The target is a protein from Pseudomonadota that contains a gamma-butyrobetaine hydroxylase-like N-terminal domain. Its binding site spans several strands and their neighboring loops, together with a tryptophan from a helix.

Target sequence: MNPVPSEIRLSSARDMLTLTFSEHVYELSAEYLRVCSPSAEVRGHGGDWKTIAGKKSVRITAIKPVGHYAVCLHFSDGHRSGIYSWEVLYDLAQHHEQYWQRYLHALNDQELSRE

The starting design is a helical minibinder of 94 residues: NEKEKELEKLTEKYNKQAEKFLKVLEKLIKVAKKDEKKYEKLEKELEKEEKKLVKYAEEAFDYIVEQGEGLRFDPKLIKDIFKAENELEEILKQ

Here is the predicted structure of the unmutated complex.
Amino acid sequence: MNPVPSEIRLSSARDMLTLTFSEHVYELSAEYLRVCSPSAEVRGHGGDWKTIAGKKSVRITAIKPVGHYAVCLHFSDGHRSGIYSWEVLYDLAQHHEQYWQRYLHALNDQELSRE
Amino acid sequence: NEKEKELEKLTEKYNKQAEKFLKVLEKLIKVAKKDEKKYEKLEKELEKEEKKLVKYAEEAFDYIVEQGEGLRFDPKLIKDIFKAENELEEILKQ
Repeated sequence: MNPVPSEIRLSSARDMLTLTFSEHVYELSAEYLRVCSPSAEVRGHGGDWKTIAGKKSVRITAIKPVGHYAVCLHFSDGHRSGIYSWEVLYDLAQHHEQYWQRYLHALNDQELSRE
Repeated sequence: NEKEKELEKLTEKYNKQAEKFLKVLEKLIKVAKKDEKKYEKLEKELEKEEKKLVKYAEEAFDYIVEQGEGLRFDPKLIKDIFKAENELEEILKQ
């Protein structure tokens, strides 16, 4: 199954990416996309995703296509190694509450901050 | 306004290229496992058209990042491309 968004919007502050899949609109913050990045930094450790702190103010600074099936998002902290396929974006959109709460709990458990 | 006109131009440029790319895929489907020489020629053409498609997408994305605006992405052409790619893949597995 290859979900494809019908709309992609980047907020004027560059801190929110809005995706429409079929008739459902999902708002994904730059912070959320950054800390859930499908990159070796976050996901390349063979287990749970690495907890990345201090990203509350991160912004998207570029969107680069990778073929016709993905985008590479560049962030204001210099991170640019995540390749977000439409499937990955859909997964992140559909499971936003689950992944976000998991991230917040991990921050709390490690006494880290979003600041 | 000028921002809306420029975004519309970039979107139209992308969509026209997506149509070209899809047409090459459709030709590949017709000749897959039937004409190896023609398939190889069309495969090179597909690569060329994909590079243009990616370039035009990059131009559109660069524009929305520079302007802080929304881009209405048209998924119908991309879904049709995925369907054609899946159909071709299934034929090649036979």

All structures and effects described here are computed, not measured, and come from how a prediction rates each modelled interface. Each step makes one or more replacements in the parent sequence, meaning the best design so far.

## Step 1: I64Y

Ile64, in the binder's second helix, only grazes target Ile63. How would I64Y change the interaction with the target?

It is predicted to weaken it greatly, so Ile64 stays. The tyrosine finds no stable contact with the target. Its ring may be too bulky for this spot, though the contacts alone do not explain so large a loss.

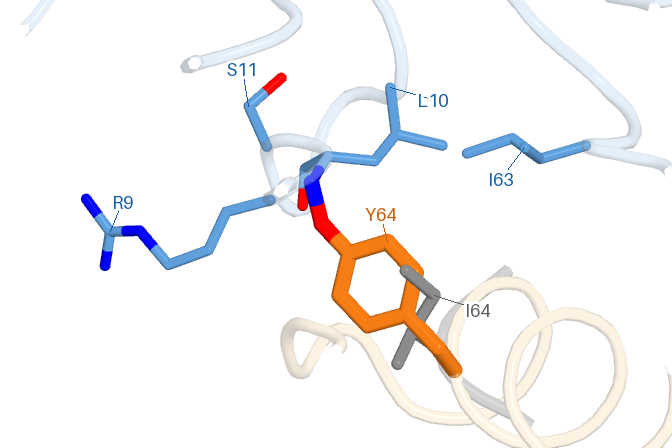
I64Y near target Arg9, Leu10, Ser11 and Ile63, with the old side chain in gray, the new one in orange and target residues in blue. Throughout, dashed lines are the polar contacts of just the one model drawn; the description keeps to bonds found in a majority of the models.

## Step 2: I78L

Ile78, in the binder's third helix, rests against target Val4. Might the I78L variant be expected to bind more poorly?

No; it should bind better, and I78L enters the parent sequence. Leucine meets the same Val4, so no new partner accounts for the gain. Moving the side chain's branch away from the backbone may improve the fit, and leucine generally suits a helix better.

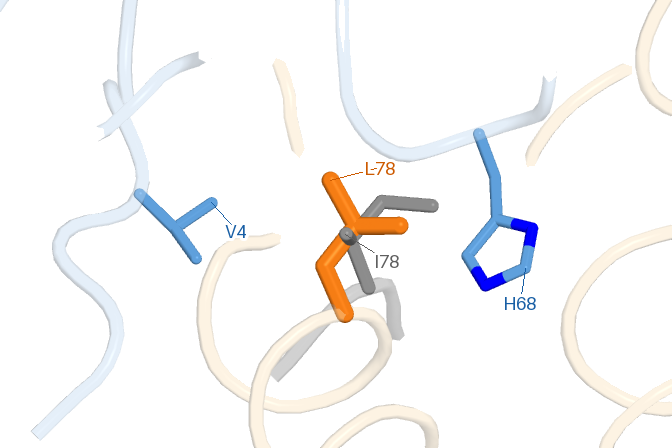
I78L with target Val4 and His68.

## Step 3: L78N

Binder Leu78 now lies against target Val4. Is L78N a better binder, a worse one, or equivalent?

It is predicted to be worse, and leucine stays. Asparagine still reaches Val4, but binder Lys79 loses that residue, and binder Phe82 loses target His68 and Trp86. A polar amide probably seats this helix less well on a hydrophobic surface.

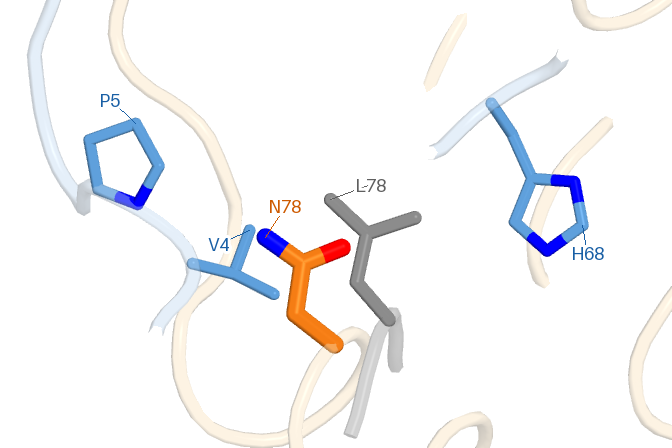
L78N with target Val4, Pro5 and His68.

## Step 4: G68Q

Gly68, in the loop after the binder's second helix, brushes target Leu10, Ser11, Ser12 and Arg14. Would the G68Q variant bind less well than the parent sequence?

Yes, far less well in the prediction, so it is set aside. Glutamine contacts Ser12, but binder Glu66 loses its backbone hydrogen bond to target Arg14. Binder Glu69 also loses its salt bridge to target Arg9 and its backbone bond to Leu10. The underlying cause may be loop shape, since glycine allows turns that strain other residues.

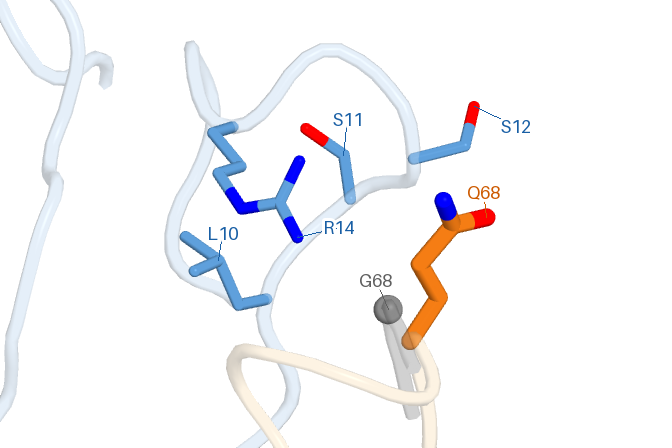
G68Q with target Leu10, Ser11, Ser12 and Arg14.

## Step 5: E58L, V65A and F82N

In the second helix, binder Glu58 forms a salt bridge with target Lys64 and touches Pro65. Binder Val65 meets target Leu10, Ala62 and Ile63, with a backbone hydrogen bond to Arg14. In the third helix, binder Phe82 sits among target Asn2, Val4, His68, Tyr69 and Trp86. How would E58L, V65A and F82N together change the interaction?

They are predicted to weaken it severely, and none is kept. The binder can no longer be placed reliably on the target. Removing a charge pair and much hydrophobic surface at once is a plausible cause, but the blame cannot be divided.

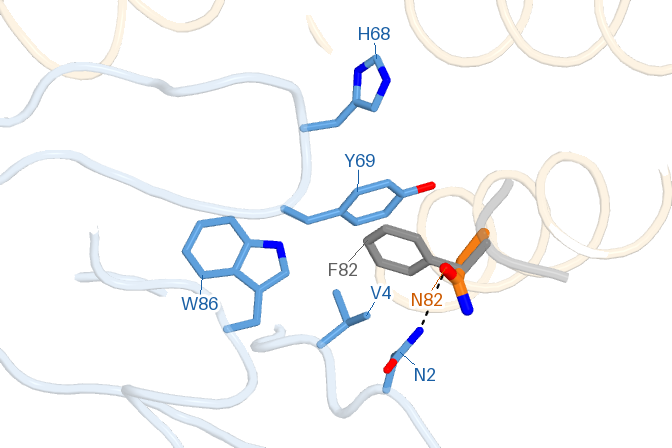
F82N with target Asn2, Val4, His68, Tyr69 and Trp86.

## Step 6: E6K, Q67N and K79Q

The binder's Glu6, in the first helix, has no lasting target contact. Its Gln67, ending the second, skims target Arg14, and its Lys79, in the third, touches target Val4. Might a variant with E6K, Q67N and K79Q be expected to bind more poorly?

No; predicted binding is similar, and the parent sequence stands. Lys6 stays clear of the target, while Asn67 and Gln79 keep the old contacts. The charges at binder positions 6 and 79 appear to matter little.

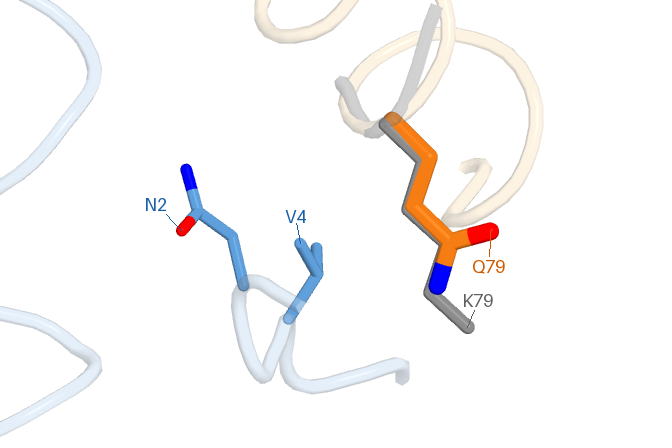
K79Q with target Asn2 and Val4.

## Step 7: Q67D, K79H and F82M

Binder Gln67 lies near target Arg14 and binder Lys79 on target Val4, while binder Phe82 reaches the target's aromatic cluster of His68, Tyr69 and Trp86. Do Q67D, K79H and F82M give a better, worse or equivalent binder?

The prediction is a worse binder, so all are dropped. Asp67 still skims Arg14, His79 shifts to target Met1, and binder Ile64 gains target Leu10. Met82 keeps target Asn2 and Val4 but loses the aromatic cluster. That loss is a likely cause, although this step does not isolate it.

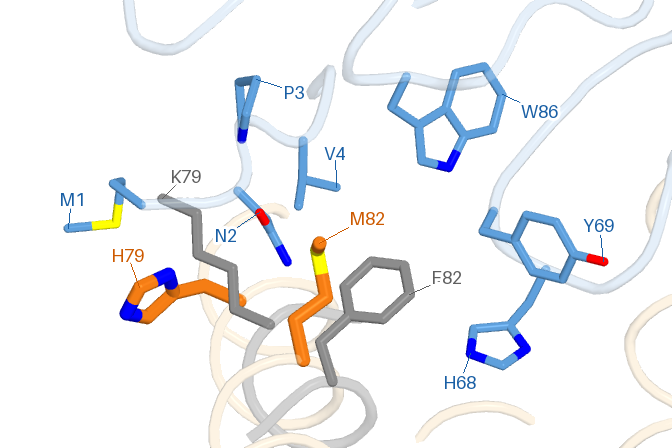
F82M and K79H with target Met1, Asn2, Val4, His68, Tyr69 and Trp86.

## Step 8: G70T

Gly70, in the binder's loop, makes only faint contact with target Glu7, Ile8 and Arg9. Would the G70T variant bind less well than the parent sequence?

No, it is expected to bind about as well, and glycine is retained. Threonine lies against Glu7 and Arg9, and binder Ile64 gains target Ile8, but binder Glu69 loses its bonds to target Arg9 and Leu10. The changes may cancel, or those bonds may contribute little.

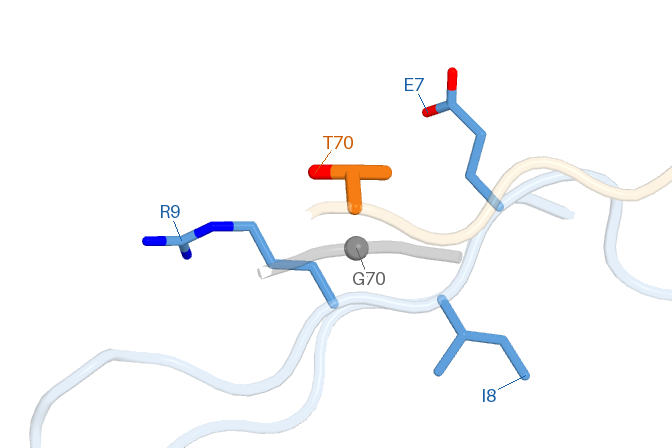
G70T with target Glu7, Ile8 and Arg9.

## Step 9: P75W

Pro75, farther along the binder's loop, touches target Val4 and Ser6. How would P75W change the interaction?

By the prediction it likely would not change it, so the replacement is not adopted. Tryptophan keeps those partners and adds target Ile8 and Trp86. The wider contact brings no evident benefit, perhaps because accommodating the large ring has its own cost.

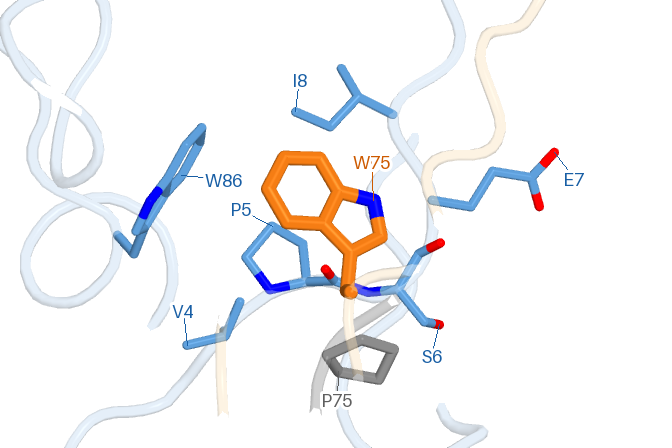
P75W with target Val4, Ser6, Ile8 and Trp86.

## Step 10: F82W

Binder Phe82 touches target Asn2, Val4 and the aromatic cluster. Might the F82W variant be expected to bind more poorly?

Yes, poorer binding is expected, and Phe82 stays. Tryptophan contacts only target Met1 and Asn2, and binder Lys79 loses target Val4. The larger ring seems not to fit where phenylalanine sits, suggesting that size matters here as well as aromatic character.

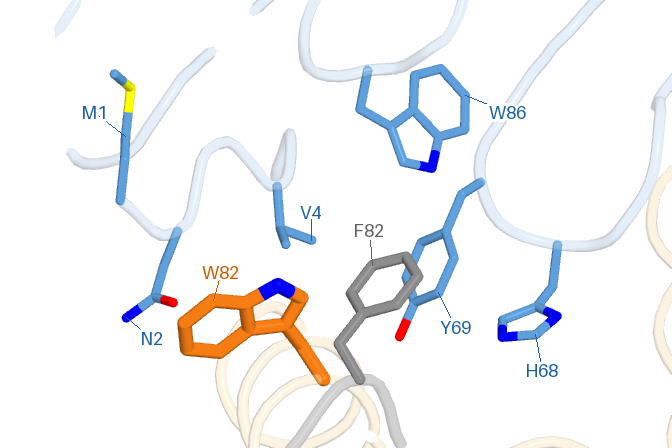
F82W with target Met1, Asn2, Val4, His68, Tyr69 and Trp86.

## Step 11: F61I, F73M and E85S

Binder Phe61, in the second helix, covers target Ile8, Ile63, Pro65 and Val71. Binder Phe73, in the loop, meets target Pro5, Ser6, Ile8 and Trp86 and pairs its backbone with Ser6. Binder Glu85, in the third helix, hydrogen-bonds to target His68. Do F61I, F73M and E85S make a better, worse or equivalent binder?

They make a far worse one in the prediction and are discarded. The modelled placement is too uncertain to read new contacts from. Losing the rings and shortening the polar side chain probably leaves the site poorly covered, but no single replacement can be blamed.

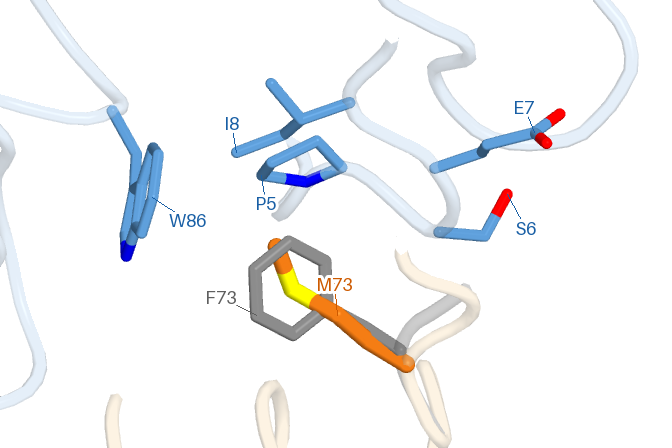
F73M with target Pro5, Ser6, Ile8 and Trp86.

## Step 12: V65I, D74P and N86D

Binder Val65 sits against target Leu10, Ala62 and Ile63. The binder's Asp74, in the loop, and Asn86, in the third helix, lack consistent target contacts. Would a variant with V65I, D74P and N86D bind less well than the parent sequence?

No, it is predicted to bind better, and all three are carried forward. Ile65 keeps valine's contacts and adds target Thr61, Pro74 brushes target Ser6 and Glu7, and Asp86 has no regular partner.

The loop also rearranges. Binder Phe73 takes over from Leu71 in backbone pairing with target Ile8, and binder Glu69 gives up its bonds to target Arg9 and Leu10. Binder Arg72 gains target Arg9, and nearby binder Lys79 gains target Met1. Fuller packing or the shifted pairing could explain the improvement, but their shares cannot be separated.

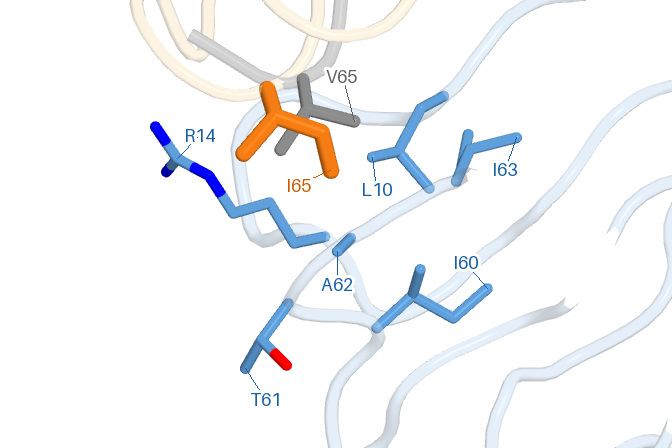
V65I with target Leu10, Arg14, Ile60, Thr61, Ala62 and Ile63.

## Step 13: L53N

Leu53, in the binder's second helix, just reaches target His68. How would L53N change the interaction?

It would weaken it sharply, according to the prediction, so leucine remains. Asparagine hydrogen-bonds to His68, which also gains contact with binder Ile81 but loses its hydrogen bonds to binder Glu50 and Glu85. The new bond seems to displace a better arrangement, and leucine may also support the binder's own core.

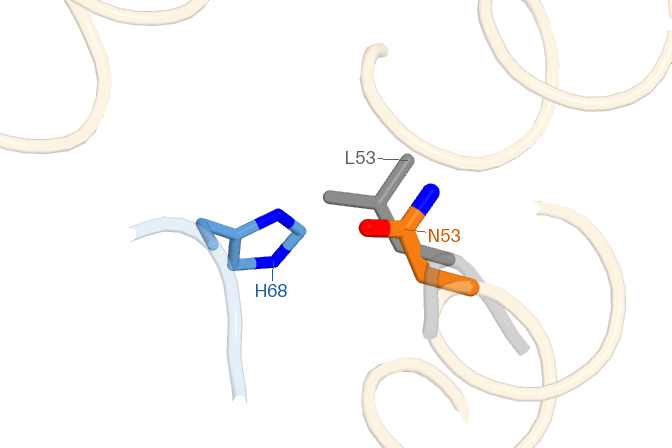
L53N with target His68.

## Step 14: P75L

In the current loop, binder Pro75 only skims target Pro5, Ser6 and Glu7. Might the P75L variant be expected to bind more poorly?

No; the prediction is better binding, and P75L joins the parent sequence. Leucine nestles against target Pro5, Ser6 and Ile8 and forms a backbone hydrogen bond with Ser6. Binder Ile65 gains target Ile60, and binder Leu78 gains target Pro5 and Trp86. Leucine has the backbone NH that proline lacks, and its side chain probably holds the loop in position to use it.

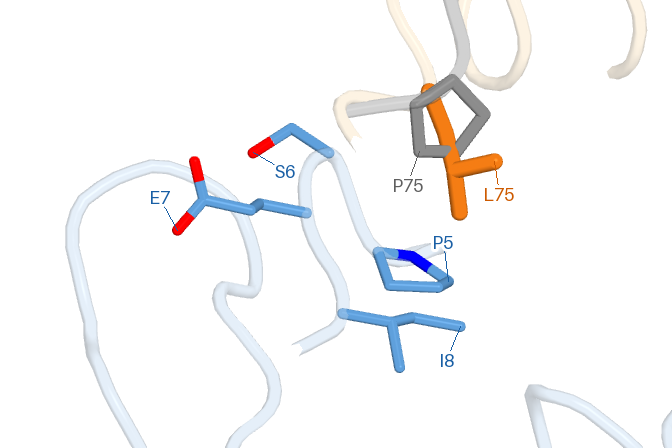
P75L with target Pro5, Ser6, Glu7 and Ile8.

## Step 15: L75Q

Binder Leu75 contacts target Pro5, Ser6 and Ile8. Is L75Q a better binder, a worse one, or equivalent?

It is computed to be worse, and Leu75 stays. Glutamine touches target Val4 and Ser6 and hydrogen-bonds to the Val4 backbone, but loses Pro5, Ile8 and the backbone pairing with Ser6. Distant contacts shift too: binder Ile65 loses target Ile60, for example, while binder Glu69 regains target Arg9. Glutamine also has a backbone NH, so leucine's advantage likely depends on its hydrophobic side chain.

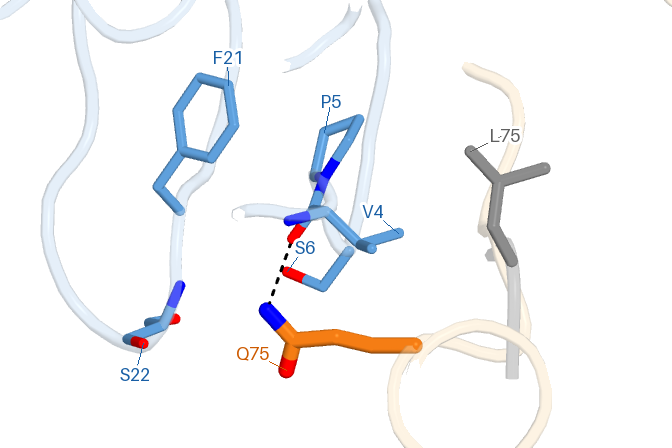
L75Q with target Val4, Pro5, Ser6, Phe21 and Ser22, with the old binder overlaid on the new pose.

## Step 16: E50A, G68E and L75H

Binder Glu50, in the second helix, hydrogen-bonds to the side chain and backbone of target His68. In the loop, binder Gly68 grazes target Ser12 and Arg14, and binder Leu75 meets target Pro5, Ser6 and Ile8. Would a variant with E50A, G68E and L75H bind less well than the parent sequence?

Yes, less well by prediction, and none is kept. Ala50 no longer holds His68. Glu68 touches target Ser11 and Ser12 and makes a backbone hydrogen bond to Arg9. His75 meets target Val4 and Ser6 without backbone pairing. Among other shifts, binder Ile65 loses target Leu10, Ile60 and Thr61. The losses apparently outweigh the gains, and any of the replacements could contribute.

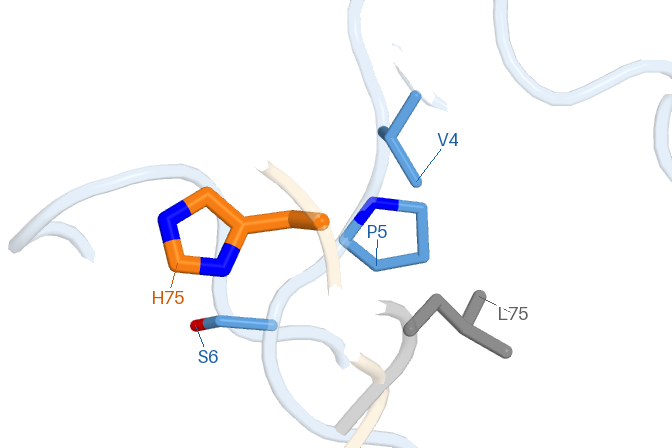
L75H with target Val4, Pro5 and Ser6, with the old binder overlaid on the new pose.

## What the predictions favor

The best design is the variant from step 14, which carries V65I, D74P, P75L, I78L and N86D. It has a confidently modelled interface and is predicted to bind far better than the starting design.

Final sequence: NEKEKELEKLTEKYNKQAEKFLKVLEKLIKVAKKDEKKYEKLEKELEKEEKKLVKYAEEAFDYIIEQGEGLRFPLKLLKDIFKAEDELEEILKQ

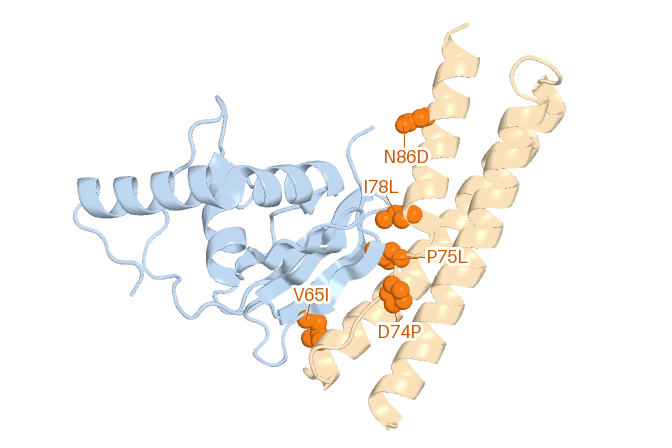
The whole final complex, with the target in pale blue, the binder in pale orange and side chains that differ from the start as orange spheres.

The predictions favor hydrophobic side chains of well-matched size. Binder Phe61 and Ile65 cover the target's strands around Ile8, Leu10 and Ile63. Leucines at binder positions 75 and 78 cover the target's stretch from Val4 to Ile8, and phenylalanine at 82 fits against target His68, Tyr69 and Trp86.

Polar contacts surround this packing. The binder's loop pairs its backbone with target Ile8 and Ser6 through positions 73 and 75. Binder Glu50 and Glu85 hold target His68, and binder Glu58 and Asp62 form salt bridges with target Lys64, although none of these acidic residues is tested alone.

The predictions disfavor polar replacements for the binder's leucines at 53, 75 and 78, tryptophan at 82, tyrosine at 64 and glutamine at 68. They also favor keeping binder Leu53, Ile64 and Gly68, where even a residue in light contact with the target can be very costly to replace.